The binder covered a largely nonpolar patch on the ascorbate-specific phosphotransferase enzyme IIB component from Bacillota, formed by a helix and the loop preceding it, with charged side chains at its rim.

Target sequence: MANKRLTVLTVCGAGVGSSLMVKMNAEDILSKLGIKAKIINSDVTSAKGNTADILVTTMDIYKLIKDINVKQVVILDNPVSAKELEEKLIPAYEKALC

Starting design, an 83-residue minibinder: SEYIEVNLRRTFSNGLEYVVINLERFGDMYNAELEMRDGRRVYPVAIAVRGDRVLVNSEGVPSKFERVIEQAVRDVLRVIRSQ

The binder's β-sheet lay across target Val16, Leu20, Met21 and Met24 and reached Lys23, Asn25, Glu27 and Asp28. All structures and effects on binding were a prediction model's estimates, and none was measured. Each candidate was made from, and compared with, the best design so far, termed the reference.

## Candidate 1

A48V altered a strand 4 alanine resting on target Leu20 and Met24. The variant was predicted to bind tighter and became the reference. Val48 also reached target Met21, and binder Asn57 gained a hydrogen bond to the target's Val16 backbone. The added methyl groups probably filled spare room against the helix.

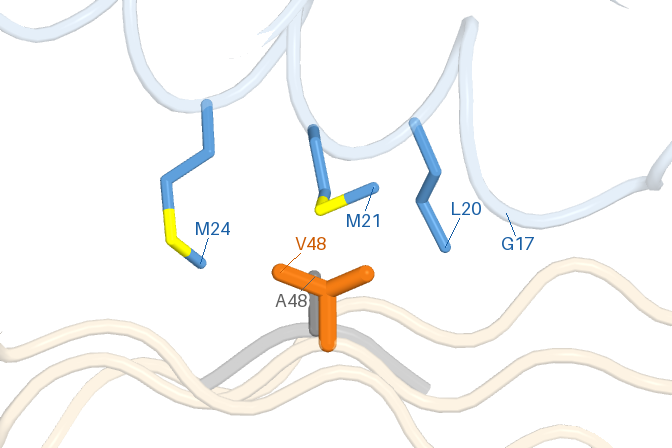
A48V beside target Gly17, Leu20, Met21 and Met24, with the old side chain gray, the new one orange and target residues blue. Each close-up shows one of several predicted models, with close polar atoms joined by dashes; the text follows the consensus of the predictions, so the two can differ.

## Candidate 2

V45A/L55E/E59Q replaced Val45, which grazed target Val16; Leu55, which lay on target Leu20, Lys23 and Met24 from strand 5; and loop residue Glu59, which had no stable contact. The modelled grip was looser than before. Glu55 kept Leu20 and Met24 but lost Lys23, and binder Met29 and Asn57 also lost packing. Poorer nonpolar coverage may have contributed.

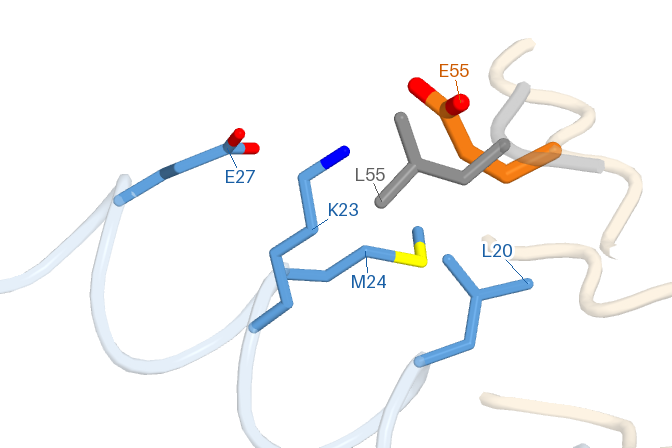
L55E with target Leu20, Lys23, Met24 and Glu27.

## Candidate 3

Y3H/L55E/E59Q changed the same helix-facing leucine and two loop residues without lasting contacts. Versus the reference, it was predicted to bind far worse. Glu55 formed a salt bridge with target Lys23 but sat near Glu27, so repulsion may have offset the attraction. His3 stayed clear of the target.

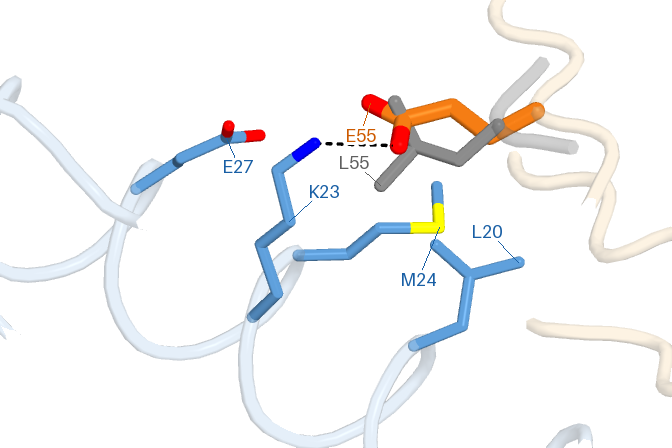
L55E among target Leu20, Lys23, Met24 and Glu27.

## Candidate 4

N31L/R50H/L55N replaced Leu55, Asn31 (in strand 3, against target Met21) and Arg50 (in strand 4, touching target Met24, hydrogen-bonded to Asn25 and paired with Asp28). Per the model, binding moved sharply downward. No reliable complex emerged. Histidine, shorter and mostly neutral, may have been a poor partner for Asp28, but its effect was not isolated.

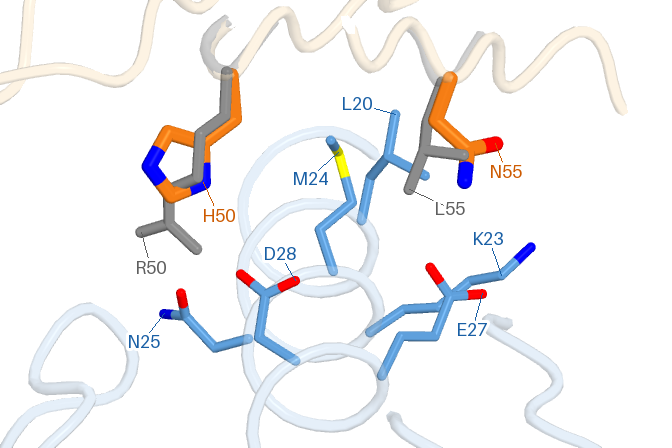
L55N and R50H with target Leu20, Lys23, Met24, Asn25, Glu27 and Asp28.

## Candidate 5

V48M/V49F/L55F enlarged the helix contacts Val48 and Leu55, along with Val49, which only brushed target Met24. Predicted binding trailed that of the reference by far. The binder's placement was uncertain, perhaps because the added bulk held the sheet off the helix.

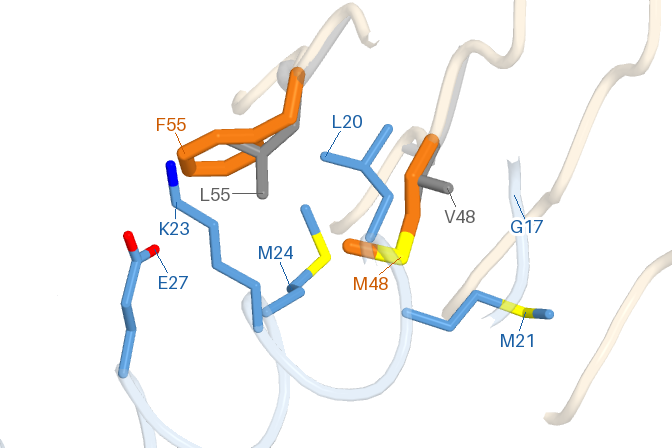
L55F and V48M, laid onto the earlier design's pose, with target Gly17, Leu20, Met21, Lys23, Met24 and Glu27.

## Candidate 6

F26W/R53Q/L55M replaced Leu55, Phe26 (in strand 2, against target Met21 and Val80) and Arg53 (in strand 5, lying on target Met24 and paired with Glu27 and Asp28). The variant was expected to bind much less avidly. It had no dependable binding mode. Neutral glutamine cannot form the arginine's salt bridges, one plausible cause.

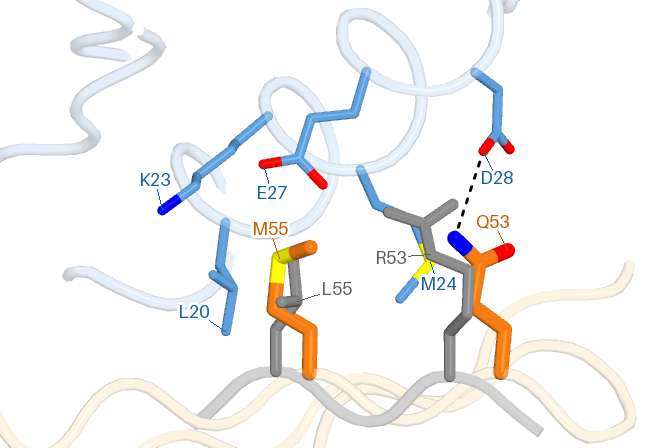
L55M and R53Q with target Leu20, Lys23, Met24, Glu27 and Asp28.

## Candidate 7

V48M/V49A/R53M changed the central Val48, its peripheral neighbour Val49 and the salt-bridging Arg53. The variant was predicted to bind far more weakly than the reference. The model could not place it with confidence. Crowding at position 48 or the missing positive charge could have been responsible.

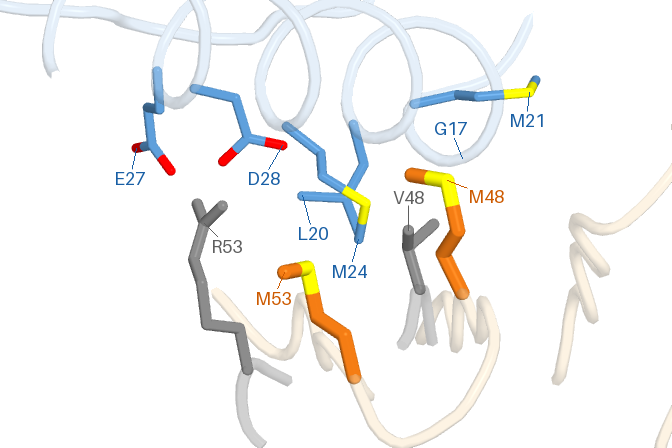
V48M and R53M with target Gly17, Leu20, Met21, Met24, Glu27 and Asp28.

## Candidate 8

V48Y/R53V/L55V replaced three residues that all touched target Met24. The computed grip was much looser than before. No convincing arrangement was found. Tyrosine was probably too large for the valine's space, and Val53 offered the acidic rim no charge.

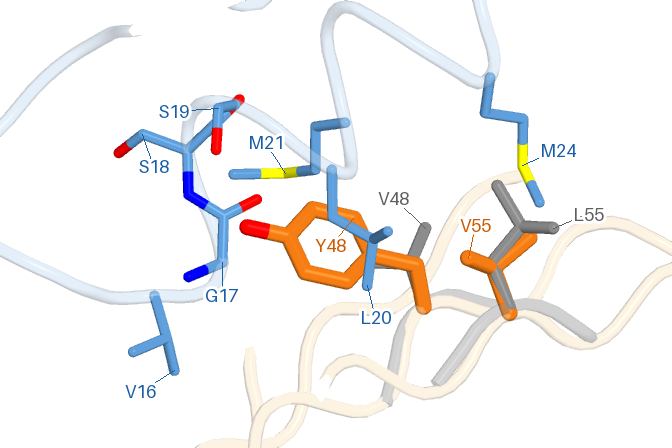
L55V and V48Y, laid onto the earlier design's pose, with target Val16 through Met21 and Met24.

## Candidate 9

L55E alone tested the leucine covering target Leu20, Lys23 and Met24. It was predicted to bind far worse than the reference. Glu55 again paired with Lys23 close to Glu27, and binder Arg50 lost its packing on Met24. In this background, the salt bridge apparently did not repay the repulsion and reduced nonpolar surface.

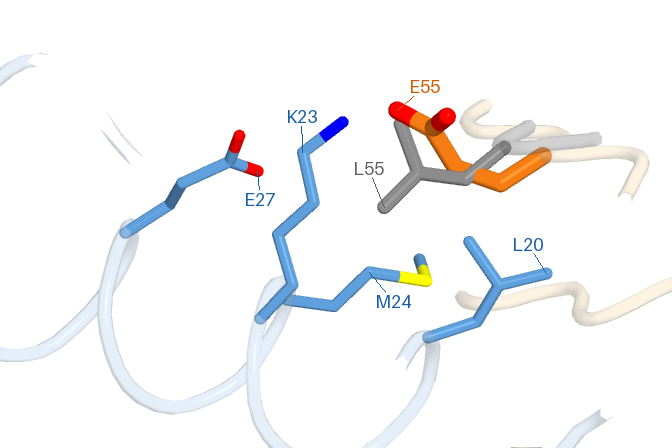
L55E against target Leu20, Lys23, Met24 and Glu27.

## Candidate 10

F26W/V45A/R53H changed Phe26 over target Met21 and Val80, Val45 near Val16, and Arg53 at the acidic rim. Modelled binding moved downward. Trp26 and Ala45 preserved their predecessors' contacts. His53 stayed on target Met24 but exchanged the salt bridges for a hydrogen bond to Asp28, the likeliest source of the decline.

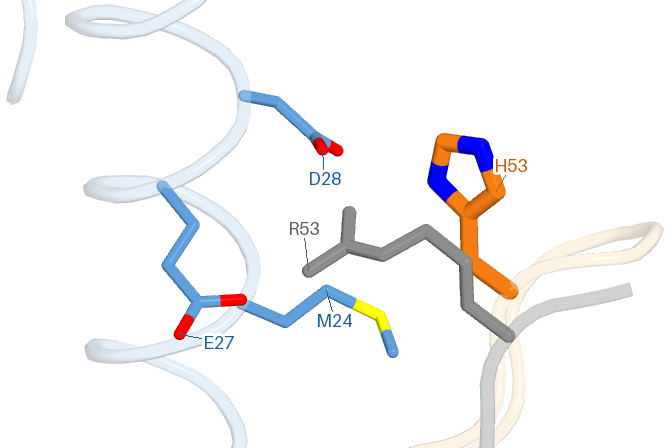
R53H with target Met24, Glu27 and Asp28.

## Candidate 11

R50K/L55E/N57D replaced Arg50, the partner of target Asn25 and Asp28; Leu55 on the helix; and Asn57 in strand 5, which touched target Leu20 and bonded to the Val16 backbone. Predicted binding surpassed that of the reference, and all three replacements were carried forward.

Lys50 kept both polar interactions, Glu55 paired with target Lys23 while still near Glu27, and Asp57 only skimmed Leu20 and Asn41. Binder Asn31 now bonded to the Val16 backbone, Glu33 settled against Val16, and Met29 traded Met24 for Asn25. Since L55E alone had been unfavorable, one or both accompanying replacements probably let the sheet seat differently.

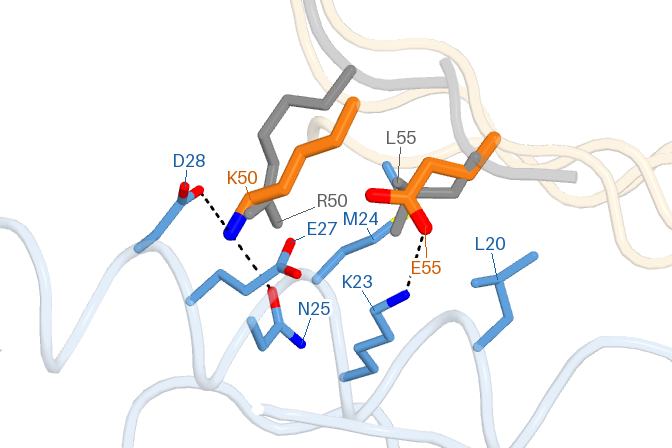
L55E and R50K with target Leu20, Lys23, Met24, Asn25, Glu27 and Asp28.

## Candidate 12

M29A shortened the strand 3 methionine lying on target Met21 and Asn25. The variant was expected to bind much less avidly than the reference. This single replacement left no reliable complex, suggesting that the long, flexible side chain supplied important packing.

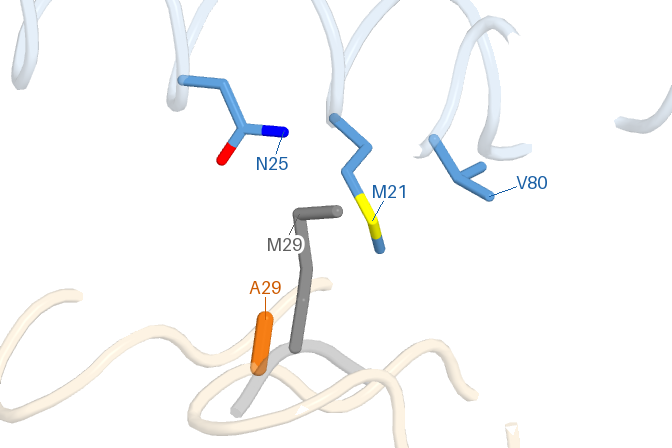
M29A with target Met21, Asn25 and Val80.

## Candidate 13

E33T/A46G/K50P replaced Glu33 (strand 3) and Ala46 (strand 4), both against target Val16, and Lys50, the partner of Asn25 and Asp28. Predicted binding was far weaker. The docking was unresolved. Besides removing side-chain contacts, glycine and proline tend to destabilize strands and may have disturbed the sheet.

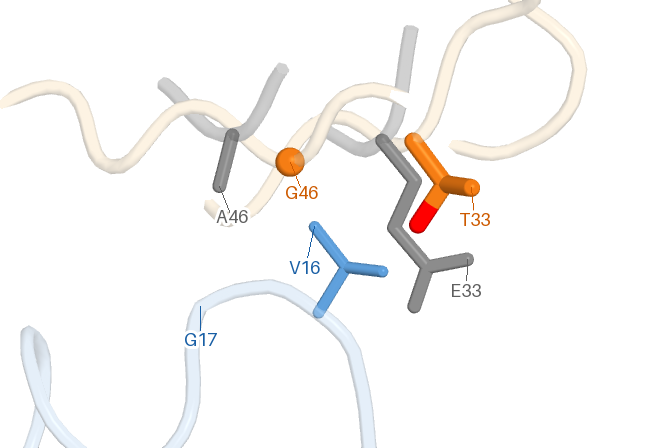
A46G and E33T, laid onto the earlier design's pose, with target Val16 and Gly17.

## Candidate 14

F26H/A46I/V48F changed Phe26 over target Met21 and Val80, Ala46 against Val16, and Val48 on the helix. The modelled grip was much looser than before. No trustworthy placement resulted, consistent with overfilling two close-fitting sites or with making position 26 more polar.

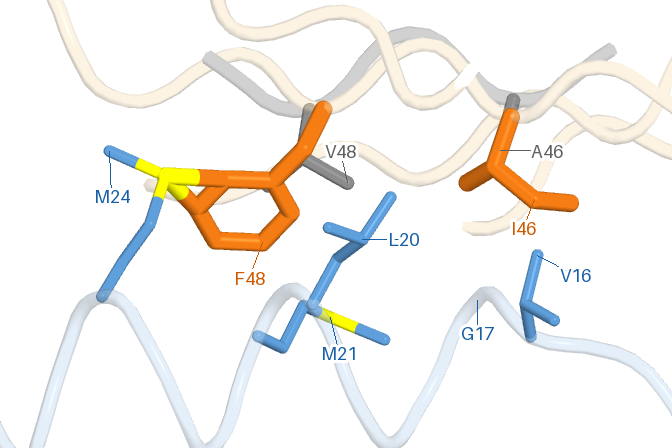
V48F and A46I with target Val16, Gly17, Leu20, Met21 and Met24.

## Candidate 15

M29I/A46Q/E59Y replaced Met29 on target Met21 and Asn25, Ala46 on Val16, and Glu59, which in this reference lay near the like-charged target Asp43. The variant was predicted to bind far worse. Gln46 bonded to the target's Gly17 backbone and touched Leu20, but Ile29 lost Asn25 and Tyr59 found no partner. Binder Asn31 and Glu33 lost their Val16 interactions, and Arg53 its salt bridge to Asp28. The longer glutamine may have displaced the sheet.

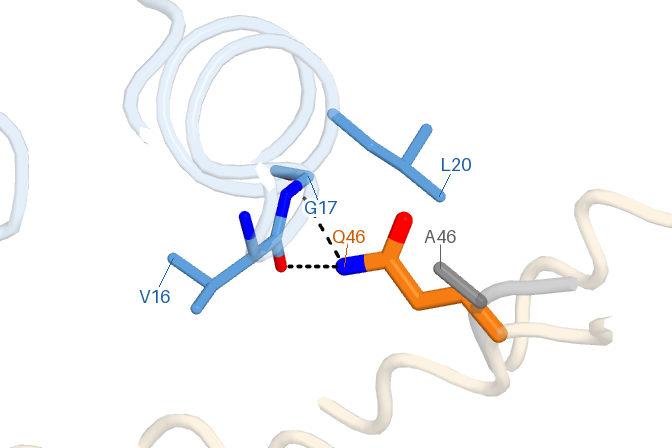
A46Q with target Val16, Gly17 and Leu20.

## Candidate 16

M29N/N31L/V48A changed three residues touching target Met21, of which Asn31 also bonded to the Val16 backbone. Per the model, binding fell steeply. Leu31, unable to form that bond, touched target Gly17 instead, while Asn29 retained only Met21 and Ala48 only Leu20. Thinner coverage of the helix and the lost hydrogen bond probably both mattered.

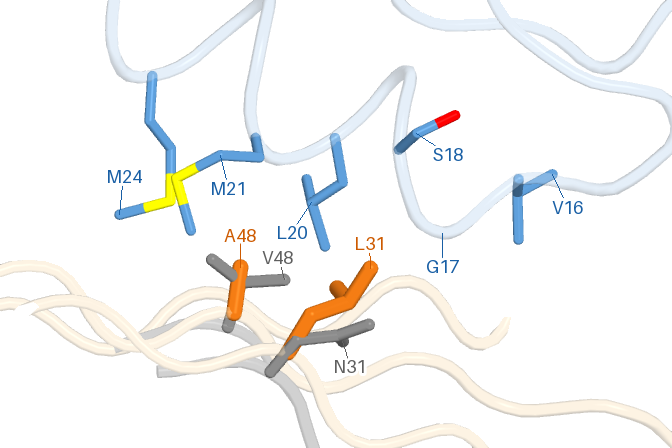
V48A and N31L with target Val16, Gly17, Ser18, Leu20, Met21 and Met24.

## Candidate 17

E5Y/V45A/E59Q replaced Glu5, a loop residue without steady contact; Val45, at the edge of target Val16; and Glu59, near target Asp43. Computed binding exceeded that of the reference, and this variant took its place. Gln59 hydrogen-bonded to target Ser46, whereas Tyr5 and Ala45 added no contacts. That bond and relief of charge repulsion offered the simplest explanation, although E59Q was never isolated and had also appeared in unfavorable combinations.

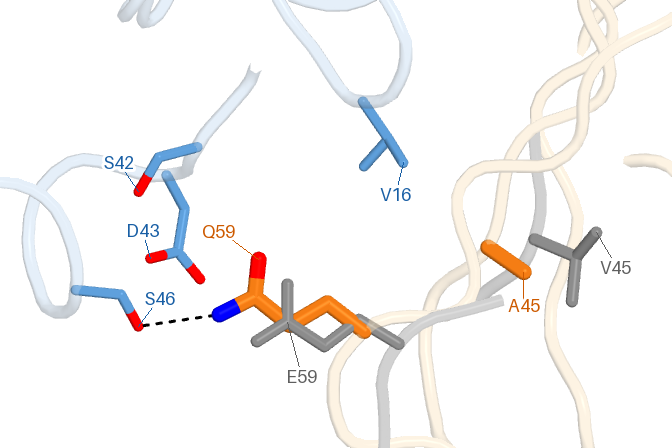
E59Q and V45A with target Val16, Ser42, Asp43 and Ser46.

## Candidate 18

M29S/A45I/R53E replaced Met29 on target Met21 and Asn25, Ala45 near Val16, and Arg53, which paired with Glu27 and Asp28 and bonded to the Met24 backbone. The variant was expected to bind far less avidly. Its position on the target was undetermined. Glutamate would likely be repelled by the acidic rim, and serine would sacrifice the methionine's packing.

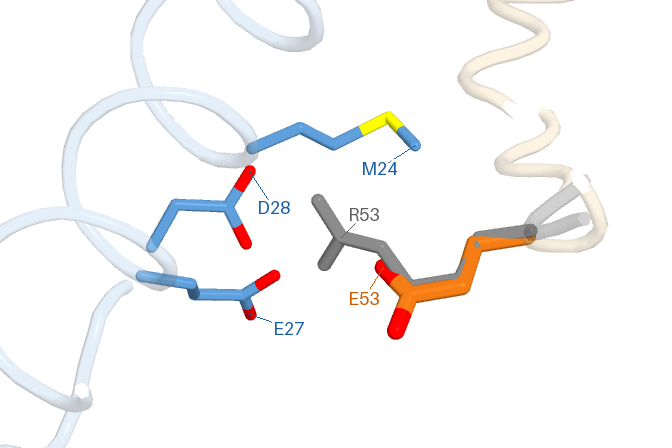
R53E, laid onto the earlier design's pose, with target Met24, Glu27 and Asp28.

## Candidate 19

A46S added a hydroxyl to the alanine facing target Val16. Predicted binding was far weaker than that of the reference. The serine still touched Val16, but binder Asn31 and Glu33 lost their interactions with it. Even a small polar group apparently unsettled this snug, nonpolar site.

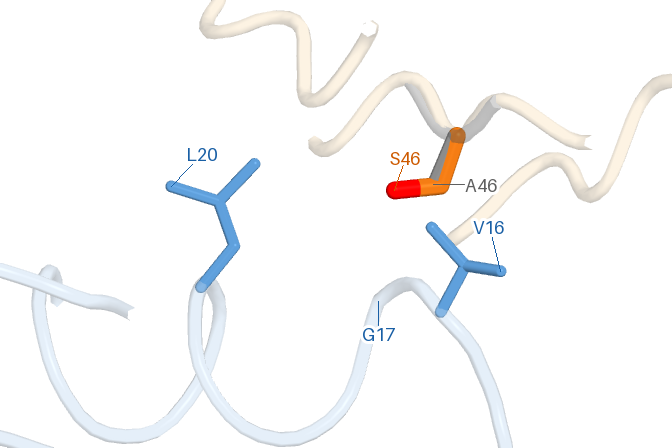
A46S with target Val16, Gly17 and Leu20.

## Final design and target preferences

Candidate 17 was the best overall. It carried E5Y/V45A/A48V/R50K/L55E/N57D/E59Q, had a confidently modelled interface, and was predicted to bind far better than the starting design.

Final sequence: SEYIYVNLRRTFSNGLEYVVINLERFGDMYNAELEMRDGRRVYPAAIVVKGDRVEVDSQGVPSKFERVIEQAVRDVLRVIRSQ

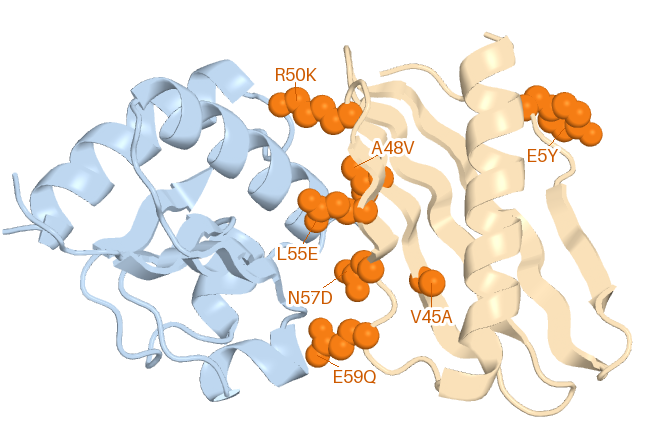
The final complex, with the target pale blue, the binder pale orange and side chains differing from the start as orange spheres.

The predictions favored a closely fitted nonpolar centre: binder Val48 over target Leu20, Met21 and Met24, a long Met29 against Met21 and Asn25, and a small Ala46 against Val16. Single replacements supported each of these. Binder Phe26 covered target Met21 and Val80, while Asn31 and Glu33 held the Val16 loop.

At the rim, the model favored long, positive side chains at binder positions 50 and 53, facing target Asn25, Glu27 and Asp28, and a neutral hydrogen-bonding residue at 59 near Asp43 and Ser46, though this evidence came from combined replacements. Glu55, opposite target Lys23, was favored only alongside Lys50 and Asp57. The predictions argued against shortening position 29, adding polarity or bulk at 46, exceeding valine's size at 48, and removing or reversing the positive charge at 53.